Researcher: A methionine on a target loop meets framework, CDR1 and CDR3 side chains of this nanobody. The target is a bacterial protein containing an NADH:ubiquinone oxidoreductase 30 kDa subunit domain.

Target sequence: MIKIEVSLENVRDKIKEFYKEKEWHFLTLNGVALEDNKVEIQWIFSKYEAMDEVVVFYAKIKYSEIVPSIVDIIPSAIISQREIVDMFGVEVEGSEKGLYLDEDSELRPLSCTVN

Starting nanobody: QVQLVESGGGLVQAGGSLRLSCAVSGRTFSISVLGWFRQAPGKEREFVAGIPVSDGYTYVADSAKGRFTISRDNAKNSVYLQMDSLKPEDTALYYCAALSLIRNPRTGSIDIKFYWGQGTQVTVSS

Predicted starting complex, target first:
Amino acid sequence: MIKIEVSLENVRDKIKEFYKEKEWHFLTLNGVALEDNKVEIQWIFSKYEAMDEVVVFYAKIKYSEIVPSIVDIIPSAIISQREIVDMFGVEVEGSEKGLYLDEDSELRPLSCTVN
Amino acid sequence: QVQLVESGGGLVQAGGSLRLSCAVSGRTFSISVLGWFRQAPGKEREFVAGIPVSDGYTYVADSAKGRFTISRDNAKNSVYLQMDSLKPEDTALYYCAALSLIRNPRTGSIDIKFYWGQGTQVTVSS
Repeated sequence: MIKIEVSLENVRDKIKEFYKEKEWHFLTLNGVALEDNKVEIQWIFSKYEAMDEVVVFYAKIKYSEIVPSIVDIIPSAIISQREIVDMFGVEVEGSEKGLYLDEDSELRPLSCTVN
Repeated sequence: QVQLVESGGGLVQAGGSLRLSCAVSGRTFSISVLGWFRQAPGKEREFVAGIPVSDGYTYVADSAKGRFTISRDNAKNSVYLQMDSLKPEDTALYYCAALSLIRNPRTGSIDIKFYWGQGTQVTVSS
């Protein structure tokens, strides 16, 4: 597993240079909760010709920061972008945080006091 | 804990066809990519074809383009390799492979595992 630190400002360019759809499979966009109200965002790839070769681009951010979308580069990323918004409450460009709170039966957000 | 069982290998004349099958069991929900690799005696294992679970695009090694086709049957938890226009150079032990990804919901940690089958022999006579 190779880890490459990126920033929200350069991650799109780094992925554009790296990604060749015939060589790399985009596995997922992942989030790992950190201390001090931060989250590590991870863009994870595997190589088709050596599927045990894994590359992870990562950025440590605050939950208030907006993660850029890579759907224009990798259309399949939309699924994991939606999942990370739902699971961690991070904001991704083009995916709004409040979408998973739209159910009337769950007007109270994900608090421990919700019935 | 993914298990892969290949079948469909055998002896075939050059120019012939074979269809390999791989039955997938265990934690099938965690599989991200399925594929085929092959290893000829005295050579390193090489990629043949791959199919991501998330979409329908297939990826085939240059040595097999236009001759081999990978496909999935989700209802049967199976992946297939259709091999046409076989050559003696295609003689190898063919392995089904799976890349599994599991997210720990408490920590967000990712566990990535790679699984092989036992292989099925394909022998192409000239």

Modeller: That methionine is target M51, numbering sequentially along each chain rather than by an antibody scheme. However plausible they sound, these structures and binding effects are computed, not measured.

Researcher: In the nanobody, S32 of CDR1 hydrogen-bonds to target H25, and F114 of CDR3 rests on target M51. Should S32A with F114L go into affinity maturation?

Modeller: Yes; predicted binding improves, making this the running best. A32 only grazes target H25 and L27, while L114 touches M51 and D52. Binder L99 also reaches M51. The serine's bond seems dispensable, though neither edit can be credited separately.

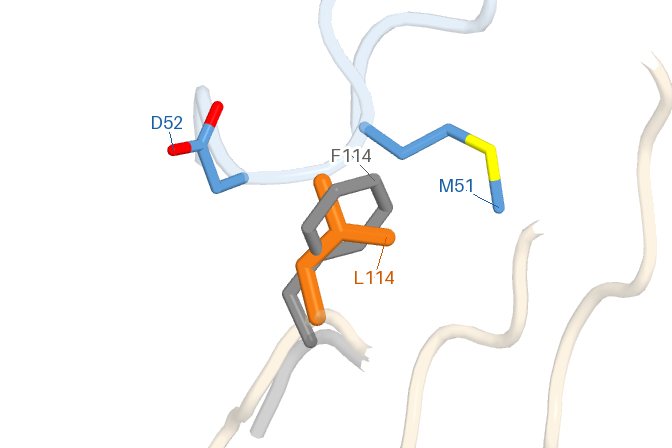
F114L beside target M51 and D52, with the old side chain gray, the new one orange and target residues blue. Here and below, any dashes link polar atoms that lie close in one sampled model; the discussion ignores those that don't recur across predictions.

Researcher: Next come V33Y in CDR1 and P52V in CDR2. V33 touches target H25, Y48 and M51, and P52 touches H25. Does this candidate hold on more tightly?

Modeller: The prediction is yes, and both edits stay. Y33 keeps those contacts and hydrogen-bonds to the backbone of target Y48, while V52 touches H25 and Y48. Tyrosine plausibly suits this patch by combining a broad ring with a polar tip.

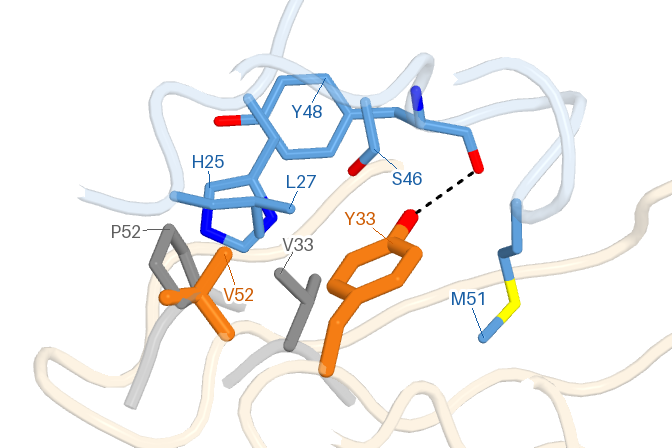
V33Y and P52V near target H25, Y48 and M51.

Researcher: Y33F removes that tip, and G108N replaces a CDR3 glycine whose backbone bonds to target N30. Is complex formation favoured or disfavoured?

Modeller: Strongly disfavoured in the prediction, so the running best stands. F33 keeps the packing but loses the hydrogen bond. N108 adds bonds to target N30 and the G31 backbone and touches F88. Those gains may not repay the lost hydroxyl, or the loop may tolerate asparagine poorly.

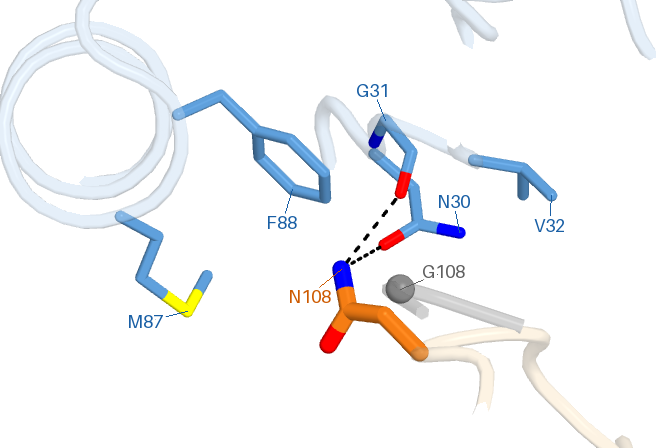
G108N near target N30, G31 and F88.

Researcher: Y33I replaces the same tyrosine, and S100A changes a CDR3 serine with no lasting target contact. Do they weaken binding?

Modeller: Yes, predicted binding falls, and neither stays. I33 touches target H25, L27 and M51 but loses Y48, while A100 contacts nothing steadily. Isoleucine probably cannot replace the tyrosine's reach and hydrogen bond.

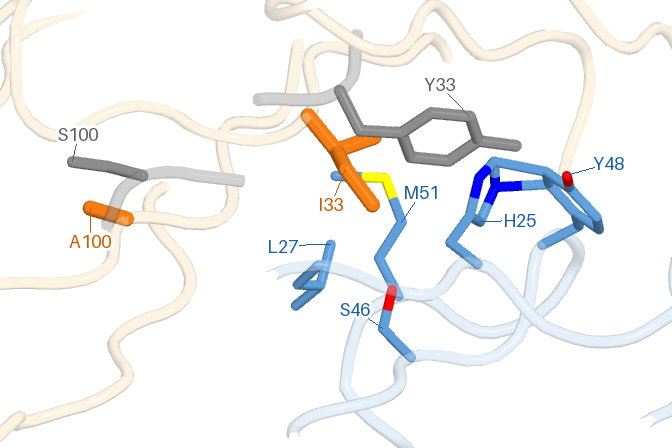
Y33I and S100A, with target H25, L27, Y48 and M51.

Researcher: Should Y33W with L99W go into affinity maturation? Y33 spans target H25, Y48 and M51, and L99 in CDR3 lies against L27.

Modeller: No; the pair is expected to undermine binding severely. No reliable binding arrangement emerges, leaving no contacts to interpret. Two bulky indoles might crowd neighbouring patches.

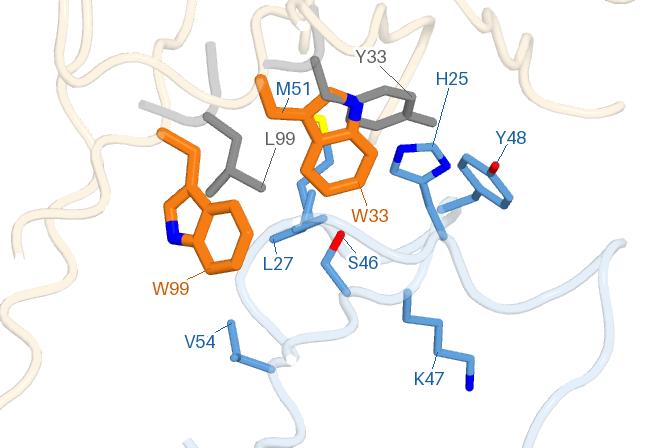
Y33W and L99W near target H25, L27, Y48 and M51.

Researcher: F29S changes a CDR1 residue without steady target contact, and L101G removes a CDR3 side chain resting on target L27. Is the grip tighter?

Modeller: Seemingly yes, by prediction, and this becomes the running best. Neither new residue holds the target, but the nanobody shifts. Its S109 bonds to the target G31 backbone, and its I110 touches T28 and bonds through its backbone to N30. These replace N30 bonds from binder R103 and G108. Glycine's flexibility may let CDR3 settle differently, although F29S could contribute.

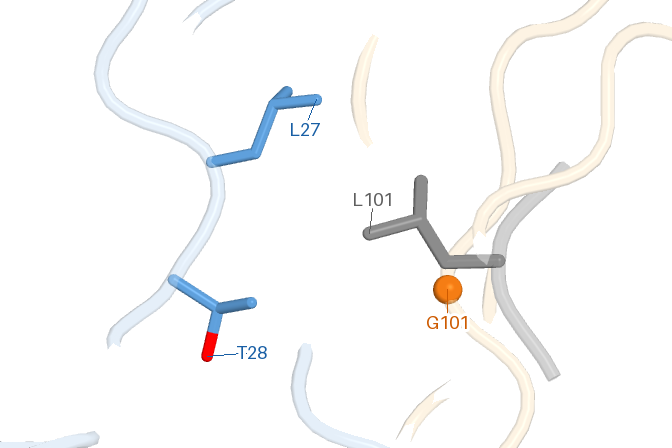
L101G beside target L27 and T28.

Researcher: Neither I31 in CDR1 nor P105 in CDR3 touches the target steadily. Do I31L and P105V favour or disfavour the complex?

Modeller: They heavily disfavour it, as modelled, and are dropped. Neither new side chain makes steady contact, yet the nanobody moves and loses those S109 and I110 interactions. Proline restricts the backbone, so it may have been shaping CDR3.

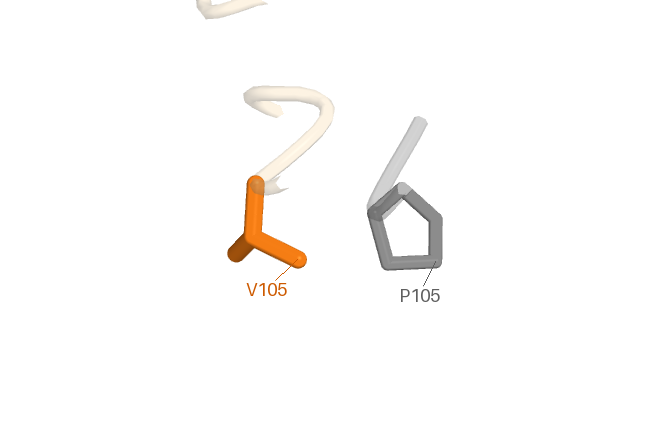
P105V, with the old binder laid onto the new pose and no target residue close enough to draw.

Researcher: S30T changes a CDR1 serine without steady contact, and Y33F again removes the hydroxyl bonded to target Y48. Do they weaken binding?

Modeller: Yes, predicted binding drops sharply, so both are discarded. T30 makes no steady contact, and F33 loses the bond and target H25. The pose shifts, taking binder A97 and L114 off M51. Both Y33F candidates fare badly, which implicates the hydroxyl without isolating it.

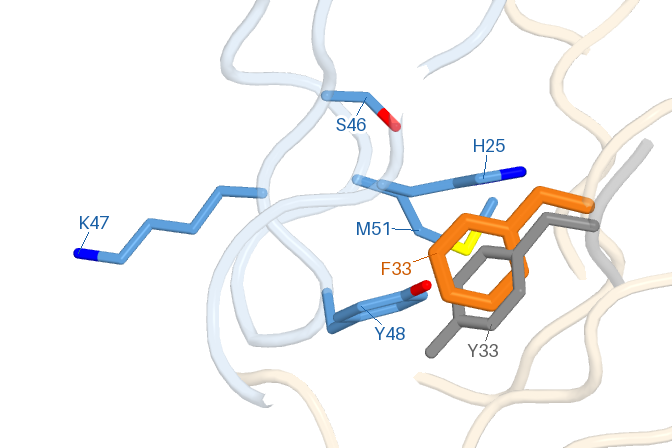
Y33F near target H25, Y48 and M51.

Researcher: In the running best, CDR3's R103 forms a salt bridge with target E83 and touches M87, while T107 brushes F88. Should R103I with T107V go into affinity maturation?

Modeller: No; predicted binding is far poorer, and the nanobody finds no dependable placement. Isoleucine cannot pair with glutamate's charge, so losing the salt bridge is a reasonable suspect.

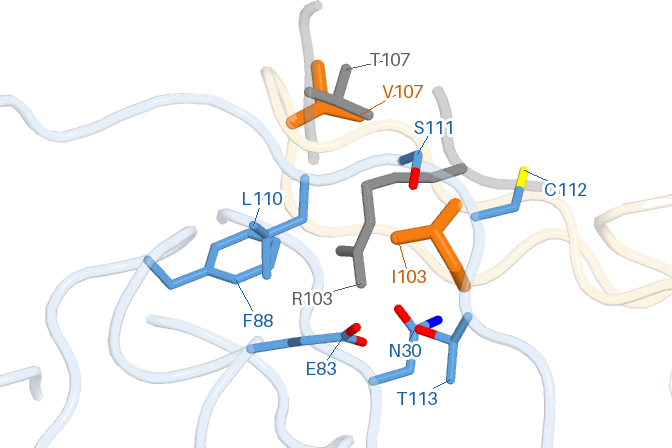
R103I and T107V laid onto the earlier design's pose, near target N30, E83 and F88.

Researcher: R103L replaces that arginine too, and Y59W enlarges a CDR2 residue lying against target K22 and Y48. Does this candidate hold more tightly?

Modeller: Seemingly not; its computed grip loosens greatly, so the running best stays. W59 keeps both contacts, but the nanobody binds differently, with L103 on target N30 and I44. Hydrophobic packing there appears a poor substitute for the charge pair.

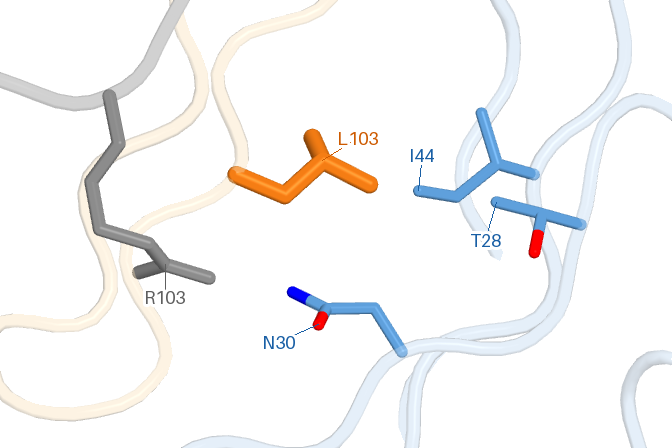
R103L near target T28, N30 and I44, with the old binder laid onto the new pose.

Researcher: G108 only skims target M87 and F88, and L114 touches M51 and D52. Is the complex favoured or disfavoured by G108K with L114F?

Modeller: Favoured, according to the prediction, and both are carried forward. K108 lies against target M87 and F88, presumably using its long carbon stem. The restored F114 adds V54, and binder L99 and W116 now touch M51. Fuller coverage of both hydrophobic patches may explain the gain. It also suggests the earlier F114L need not have helped.

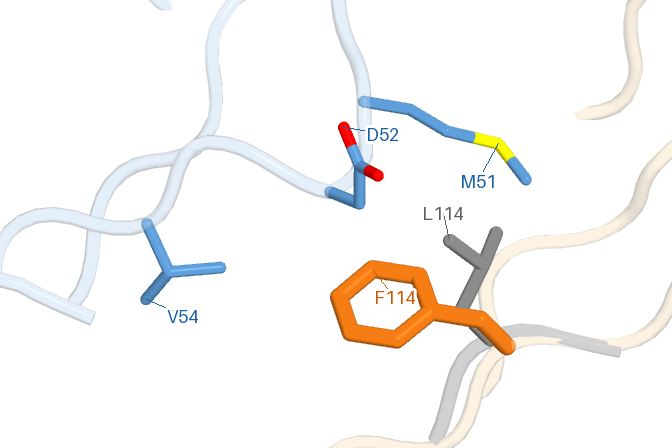
L114F beside target M51, D52 and V54.

Researcher: In CDR3, A97 touches target M51, and F114 covers M51, D52 and V54. Do A97V and F114K weaken binding?

Modeller: Yes, considerably in the prediction, and neither is kept. The pose shifts, K114 touches only target D52, and both V97 and binder W116 are off M51. A charge near the aspartate probably cannot make up for uncovering the methionine.

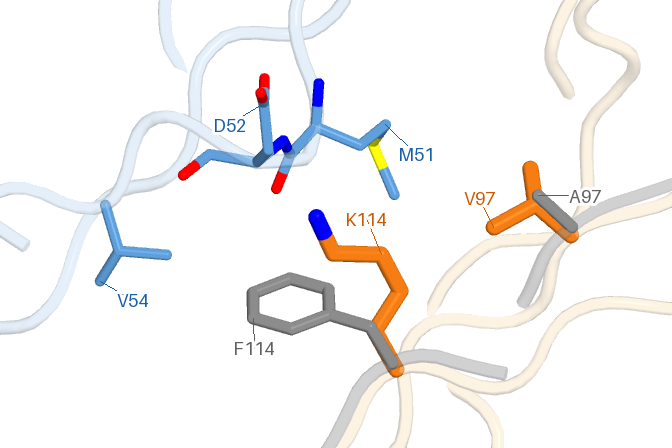
F114K and A97V near target M51, D52 and V54.

Researcher: Should Y33R with S109L go into affinity maturation? Y33 bonds to the backbone of target Y48, and S109 to that of G31.

Modeller: No; modelled binding suffers greatly. R33 retains the tyrosine's packing partners and bonds to target S46 and the K47 and Y48 backbones. L109 trades its bond for contact with V32, and the nanobody shifts, pulling its A97 and L99 off M51. Extra hydrogen bonds apparently do not offset those losses.

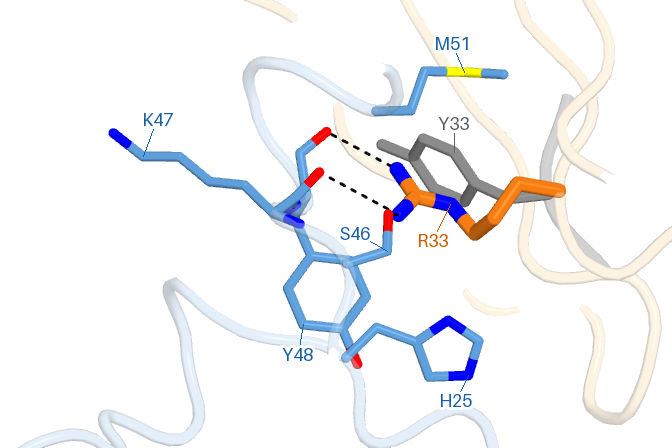
Y33R near target H25, S46, K47, Y48 and M51.

Researcher: Y33E replaces the ring on target H25, Y48 and M51, while R103N replaces the partner of E83. Is the grip tighter?

Modeller: Seemingly not; it is predicted to be far looser, with no trustworthy pose, so both are dropped. Glutamate may be ill suited to a largely uncharged patch, and asparagine cannot form the salt bridge.

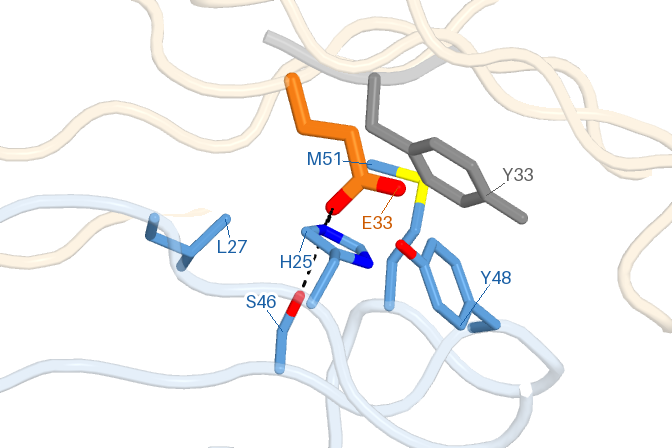
Y33E near target H25, Y48 and M51.

Researcher: K108 rests on target M87 and F88, while I110 touches T28 and makes a backbone bond to N30. Do K108S and I110S favour or disfavour the complex?

Modeller: They strongly disfavour it in the prediction and are not kept. The nanobody adopts another pose, and neither serine holds the target. The short polar side chains probably offer too little surface to seat the loop.

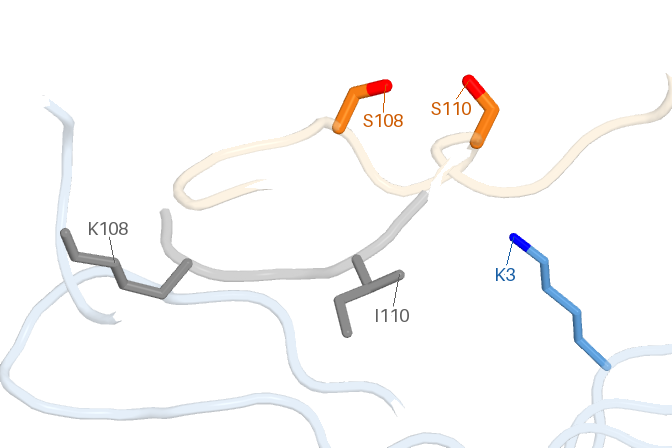
K108S and I110S, with target K3 drawn and the old binder laid onto the new pose.

Researcher: Which design is best overall?

Modeller: The candidate from G108K with L114F. It differs from the start by F29S, S32A, V33Y, P52V, L101G and G108K, and is predicted to bind far better, with a confidently modelled interface.

Final nanobody: QVQLVESGGGLVQAGGSLRLSCAVSGRTSSIAYLGWFRQAPGKEREFVAGIVVSDGYTYVADSAKGRFTISRDNAKNSVYLQMDSLKPEDTALYYCAALSGIRNPRTKSIDIKFYWGQGTQVTVSS

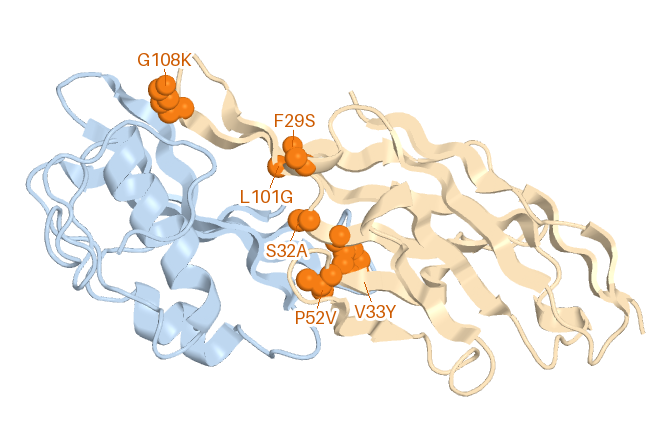
The final complex, with the target pale blue, the binder pale orange and side chains that differ from the start as orange spheres.

Researcher: What does this target want from a binder?

Modeller: The predictions favour a hydrophobic surround for target M51, built from binder Y33, F37, A97, L99, F114 and W116. Position 33 does best as tyrosine, packing while bonding to the target Y48 backbone, with binder V52 and Y59 also against Y48.

Along CDR3, they favour arginine at 103 for target E83, a long side chain at 108 for M87 and F88, serine at 109 for the G31 backbone, and hydrophobic residues at 110 and 112 for T28, L27 and I44. Glycine at 101 and proline at 105 may help shape the loop.

They argue against replacing binder Y33 or R103, putting a charge at 114, or shrinking 108 and 110 together. Because every edit came paired, each single-position preference remains an inference.